# Reshaping a minibinder against a DUF1659 protein

The target is a DUF1659 domain-containing protein from Bacillaceae.

Target sequence: MAVAEKVNSRLSLVLDDGNDLMTGKALYKTKSFNNVKPEATSDQLYVIATAVAGLQERPLYNVERQDEYDITQE

Starting binder: SKRNLEKLQRKLVKMREYFGGLNGEAAARLAEIMLKVLELDALKQIYEDFKRRFKALKGSSDDDDDDDEDDWEDIDWDEFEDD

Folding the sequences together gives this model.
Amino acid sequence: MAVAEKVNSRLSLVLDDGNDLMTGKALYKTKSFNNVKPEATSDQLYVIATAVAGLQERPLYNVERQDEYDITQE
Amino acid sequence: SKRNLEKLQRKLVKMREYFGGLNGEAAARLAEIMLKVLELDALKQIYEDFKRRFKALKGSSDDDDDDDEDDWEDIDWDEFEDD
Repeated sequence: MAVAEKVNSRLSLVLDDGNDLMTGKALYKTKSFNNVKPEATSDQLYVIATAVAGLQERPLYNVERQDEYDITQE
Repeated sequence: SKRNLEKLQRKLVKMREYFGGLNGEAAARLAEIMLKVLELDALKQIYEDFKRRFKALKGSSDDDDDDDEDDWEDIDWDEFEDD
């Protein structure tokens, strides 16, 4: 009866930024793209993420996807 | 606005070949994927980041200047919104 429709996606790149010399903890930088077409596949997004990360000279640590859904009653 | 879209695609290919060492076919496929799945504001953000990065690298390398500024003609983002 209720249906969920994916209406937007966010792509986030988590880049490895080395370690804090004082604490030894891993450091990360995140770049996000808020308006990705919801039908984009994980393969397509990963190709984009690696290309963008390559320009940053930092290793790509993780690729994250956040989806937004509308829930409506039929 | 088909002409402006082709211009954007050529710029994305050129950026990837310059920064990534990819051959033209691989760079063209990357550009096609970006145009297919990213909305205009994401494309604009990525393009401006590439352009800023290119200027920084080009200035630091200090090779001969072969009219580099003309190669990076700005994209008319407003033209896309009419379609």

All structures and binding effects here are model predictions, and experiments might show otherwise.

## Helices 4 and 3

The first variant, D71M, left predicted binding about the same. Neither aspartate nor methionine at this helix 4 position made steady contact with the target, so the starting design remained the reference.

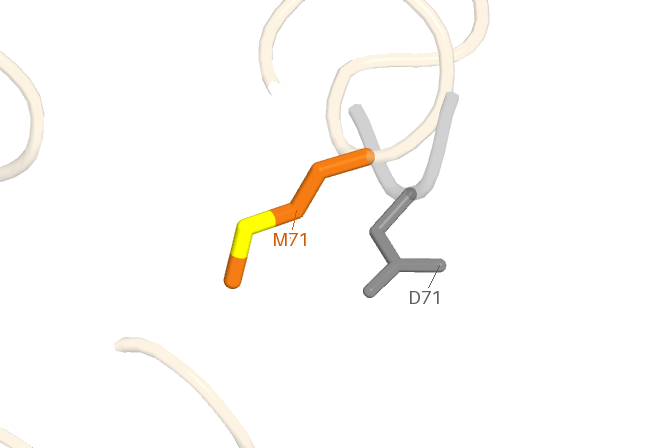
D71M, with no target residue near enough to draw; close-ups show old side chains in gray, new ones in orange and target residues in blue. Only one of the repeated predictions is pictured each time, with dashes for its possible hydrogen bonds; a bond that most other predictions lack is treated as absent in the text.

Combining D41Q, A42I and R53A in helix 3 made predicted binding much weaker. The binder's Ala42 had rested against target Phe33, while its Asp41 and Arg53 only grazed the target. Isoleucine may have been too bulky, but the variant could not be placed reliably, leaving the cause open.

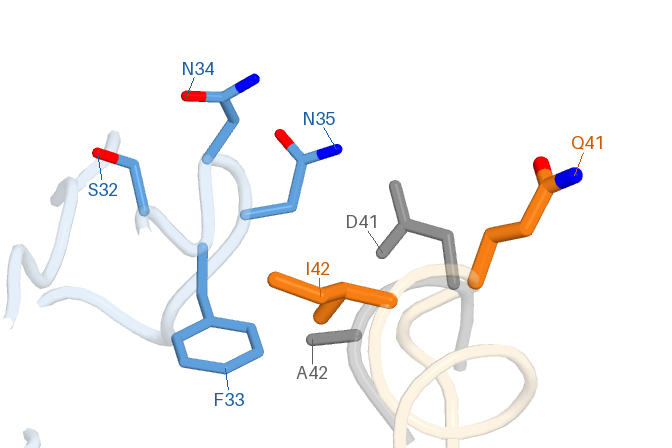
A42I and D41Q overlaid on the reference pose, with target Ser32, Phe33, Asn34 and Asn35.

## Facing the target helix

With K14R, R16L and F50Y, predicted binding was stronger, and this variant became the reference. The binder's Tyr50 kept an aromatic ring against target Leu55, which binder Met15 now also reached. Position 14 made no steady contact, and Leu16 only brushed target Ala51, where arginine had packed. Removing a charge beside this nonpolar patch may have helped, though no mutation was tested alone.

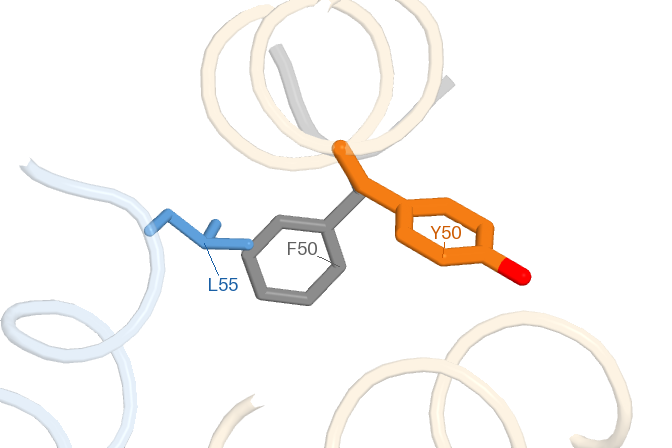
F50Y beside target Leu55.

K11L, G20H and V37A were together expected to help, and all were carried forward. In helix 1, His20 supplied a side chain to cover target Ala51, while position 11 stayed off the interface. In helix 2, Ala37 kept the backbone hydrogen bond to target Lys37 and shifted its packing from target Ala40 to Gln44. Either packing change could have contributed.

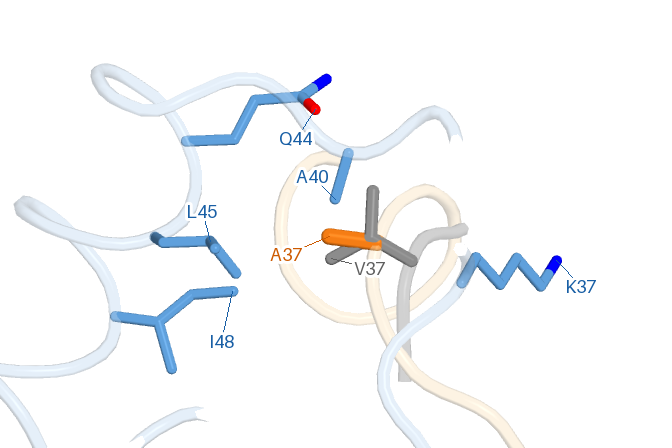
V37A with target Lys37, Ala40, Gln44, Leu45 and Ile48.

I33R alone weakened predicted binding sharply. The binder's Ile33, in helix 2, had sat against target Gln44 and Ile48. Arginine barely reached them, and binder Leu30 lost contact with target Val47. A flexible, charged side chain was probably a poor substitute for a compact hydrophobic one on this largely greasy surface.

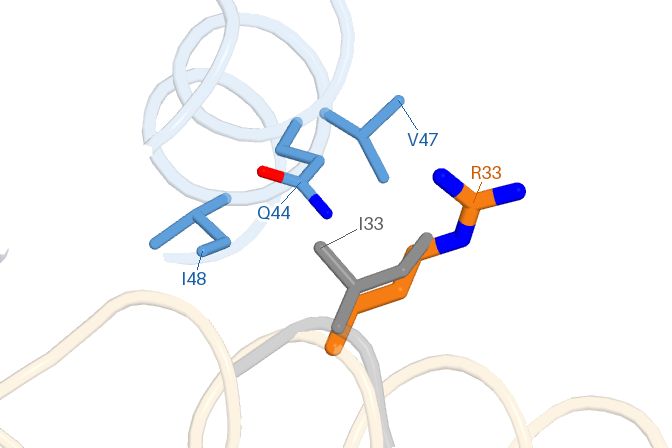
I33R facing target Gln44, Val47 and Ile48.

## The binder's loop and flanking helices

The combination of E39A, A42L and R53H was expected to hurt badly. In the loop, Ala39 kept the backbone hydrogen bond to target Asn35 but lost target Lys37. His53 still bonded to the backbone of target Leu55 without packing against it. Leu42 met target Phe33 while binder Ile46 lost that contact, suggesting that the larger side chain crowded out its neighbor.

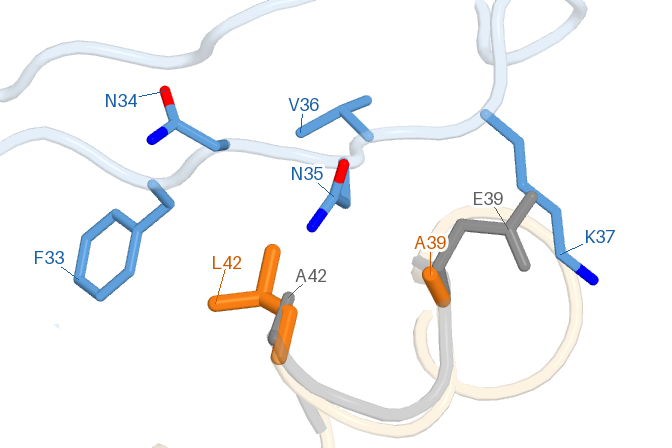
E39A and A42L along target residues Phe33 to Lys37.

L30F, L38P and R53N also gave far weaker predicted binding, with no dependable pose. In the reference, these binder positions had touched target Val47, Ile48 and Leu55, respectively. Proline restricts the backbone and could have distorted the loop, but its effect could not be separated from the others.

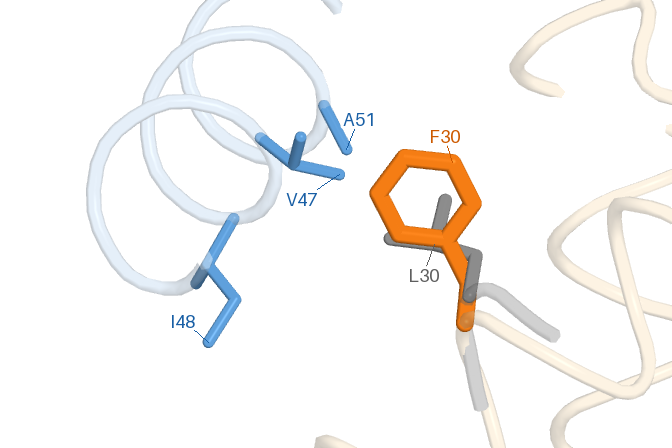
L30F superimposed on the reference pose, near target Val47, Ile48 and Ala51.

Predicted binding hardly moved with K36R, E39R and R53L, so the reference stayed. The binder's Arg36 remained marginal, while its Arg39 added hydrogen bonds to target Asn8 and the backbone of Val7. Leu53 gave up the hydrogen bond to target Leu55 but still packed there. Gains and losses may have canceled, or these exposed bonds may have been worth little against competing water.

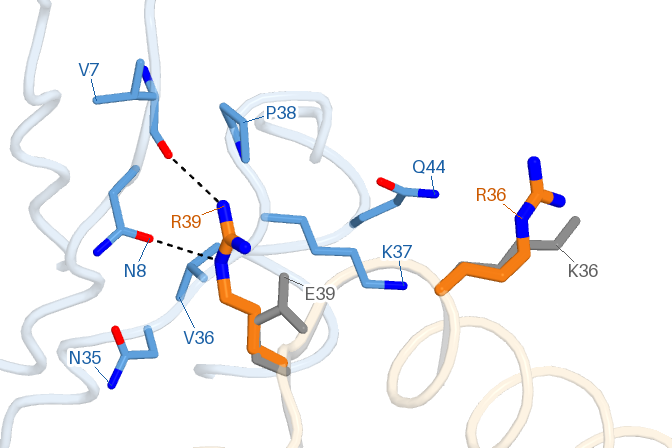
E39R and K36R with target Val7, Asn8, Asn35 to Pro38, and Gln44.

A variant carrying L30F, Y50W and R53T was predicted to bind much more weakly. The binder's Phe30 reached target Ala51 as well as Val47, and its Trp50 stayed on target Leu55. Thr53, however, lost both the hydrogen bond and most contact with that leucine. This loss or the bulkier rings could have been responsible.

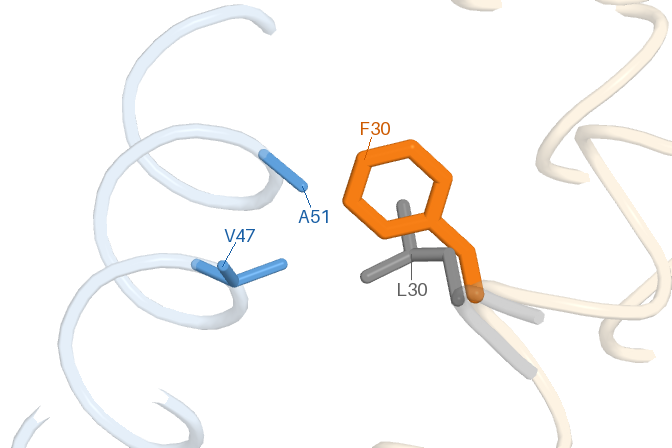
L30F beside target Val47 and Ala51.

E39M, A42Y and R53E brought another steep fall in predicted binding, and no convincing complex emerged. They replaced binder side chains that had touched target Asn35, Lys37, Phe33 and Leu55. Enlarging Ala42 had again gone poorly, consistent with limited room, although position 53 had changed alongside it every time.

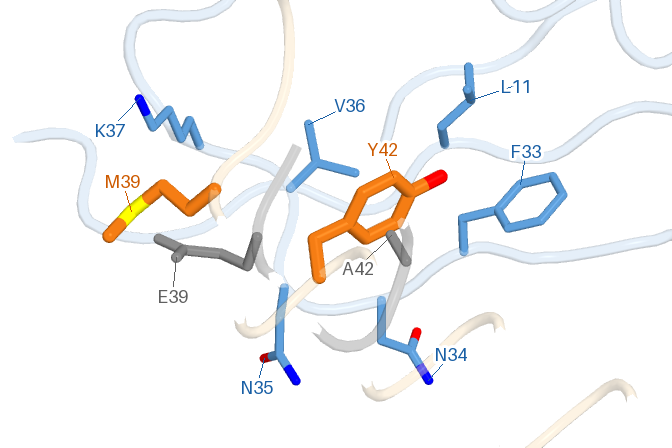
A42Y and E39M with target Leu11 and Phe33 to Lys37.

## Around target Phe33 and Leu55

Together, L30Y, I33S and D49W were expected to hurt. The binder's Trp49, in helix 3, gained packing against target Phe33 and Val52, and its Tyr30 added target Ala51. But Ser33 no longer covered target Ile48, and binder Arg53 lost its hydrogen bond. The loss at Ile48 echoed I33R and may have outweighed the new contacts.

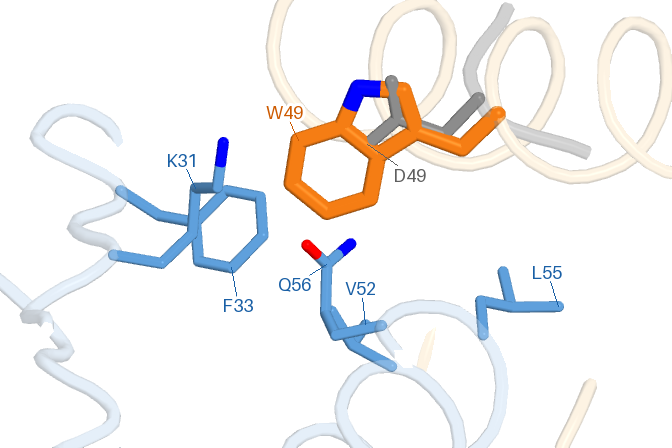
D49W among target Lys31, Phe33, Val52, Leu55 and Gln56.

D49I on its own strengthened predicted binding and gave a new reference. Aspartate had only skimmed target Lys31 and Leu55, whereas isoleucine packed against both and against Phe33. A hydrophobic side chain likely suited this spot because it could cover nonpolar surface without the cost of stripping water from a charge.

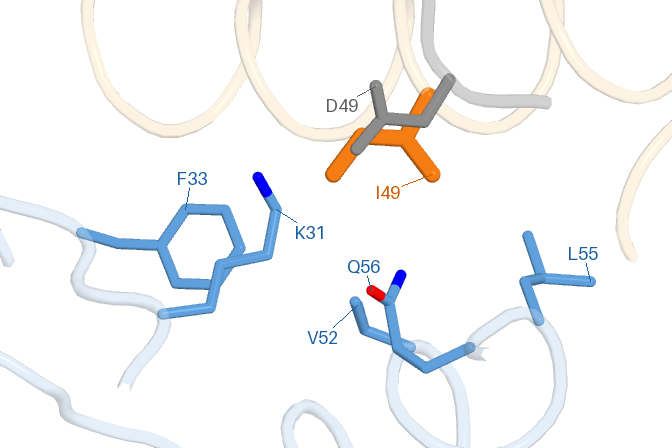
D49I among target Lys31, Phe33, Val52, Leu55 and Gln56.

Predicted binding was far weaker with H20F, K36Y and D41K. The binder's Phe20 spread from target Ala51 onto Gly54 and Leu55, and its Tyr36 took up contact with target Gln44 as its Ala37 lost it. Lys41 lacked the hydrogen bond that aspartate had made to target Asn35. That loss may have mattered, but with so much gained, the contacts did not explain the size of the drop.

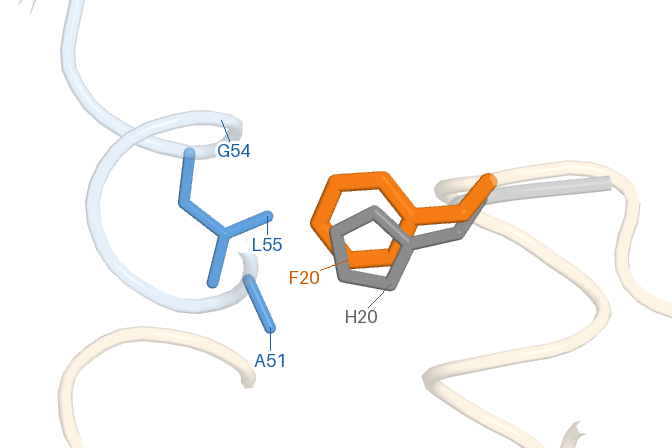
H20F next to target Ala51, Gly54 and Leu55.

## Along target Asn35 and Lys37

K36H, L38I and E39K led to weaker predicted binding. The binder's His36 made a backbone hydrogen bond to target Lys37, and its Lys39 bonded to target Asn8. Ile38 kept target Val36 but lost Ile48. Isoleucine branches closer to the backbone than leucine, which may have shortened the loop's reach toward the target helix.

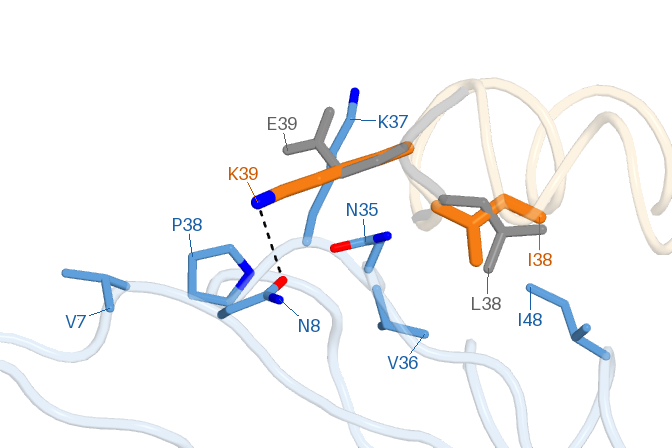
E39K and L38I with target Val7, Asn8, Asn35 to Pro38, and Ile48.

L30M, I33H and A37E, all in helix 2, were expected to hurt severely, and the binder's position became uncertain. Its Ile33 and Ala37 had both nestled against target Gln44, with Ile33 also covering Ile48. Larger or more polar replacements plausibly disrupted that fit.

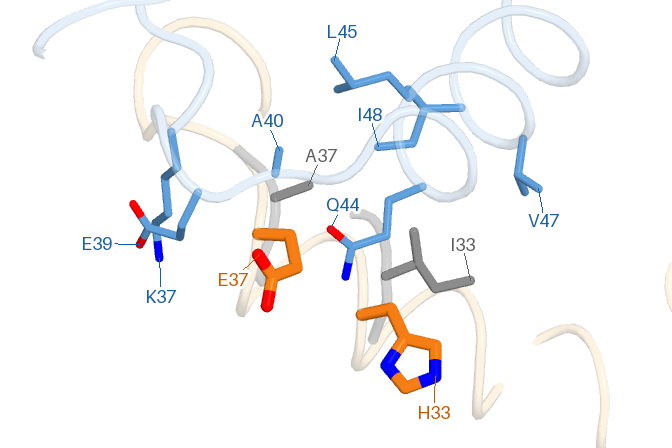
A37E and I33H laid onto the reference pose, with target Lys37, Glu39, Ala40, Gln44, Leu45, Val47 and Ile48.

With E39G, K44R and Q45E, predicted binding grew stronger, and all three were kept. The binder's Gly39 retained the backbone bond to target Asn35, while its Leu40 and Asp41 gained backbone hydrogen bonds to that residue, replacing Asp41's earlier bond. Binder Glu45 stayed on target Phe33, and Arg44 made no steady contact. Glycine's flexibility may have let the loop settle more closely, even though binder Ile49 lost target Lys31 and Leu55.

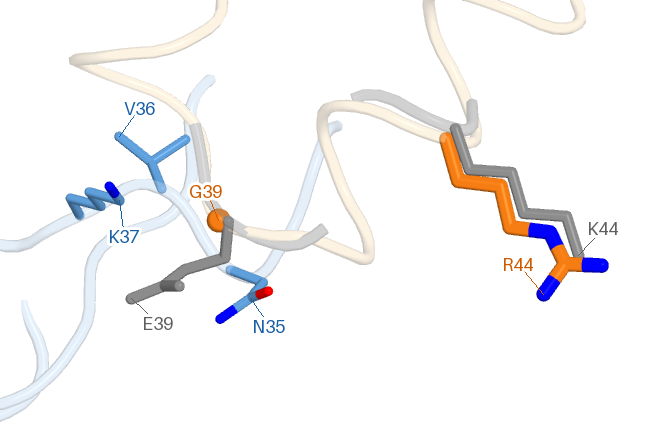
E39G and K44R with target Asn35, Val36 and Lys37.

## What the target wants

That variant was the best overall, with much stronger predicted binding than the start and a confidently modelled interface. It carried K11L, K14R, R16L, G20H, V37A, E39G, K44R, Q45E, D49I and F50Y.

Final binder: SKRNLEKLQRLLVRMLEYFHGLNGEAAARLAEIMLKALGLDALREIYEIYKRRFKALKGSSDDDDDDDEDDWEDIDWDEFEDD

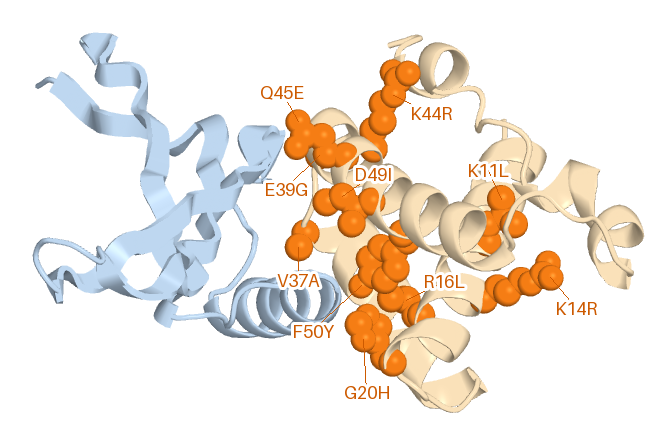
The final complex, with the target in pale blue, the binder in pale orange and mutated side chains as orange spheres.

The predictions favored hydrophobic cover for the target helix: binder Ile33, Met34 and Leu38 on Ile48, and the rings of binder Phe19 and Tyr50 on Leu55, with binder His20 over Ala51. Target Phe33 was covered by binder Glu45, Ile46 and Ile49. Single mutations gave the firmest support to isoleucine at binder positions 33 and 49.

Beside target Asn35 and Lys37, the predictions favored backbone hydrogen bonding, with small residues at binder positions 37 and 39 and Asp41 retained. Binder position 53 fared best as arginine, bonded to the backbone of target Leu55, though leucine was tolerated in one combination.

The clearest thing to avoid was a charged or polar residue at binder position 33. Enlarging Ala42 or replacing Leu30 or Leu38 also went with weaker predicted binding, but only in combinations. Extra contacts from large aromatic side chains were no guarantee of improvement.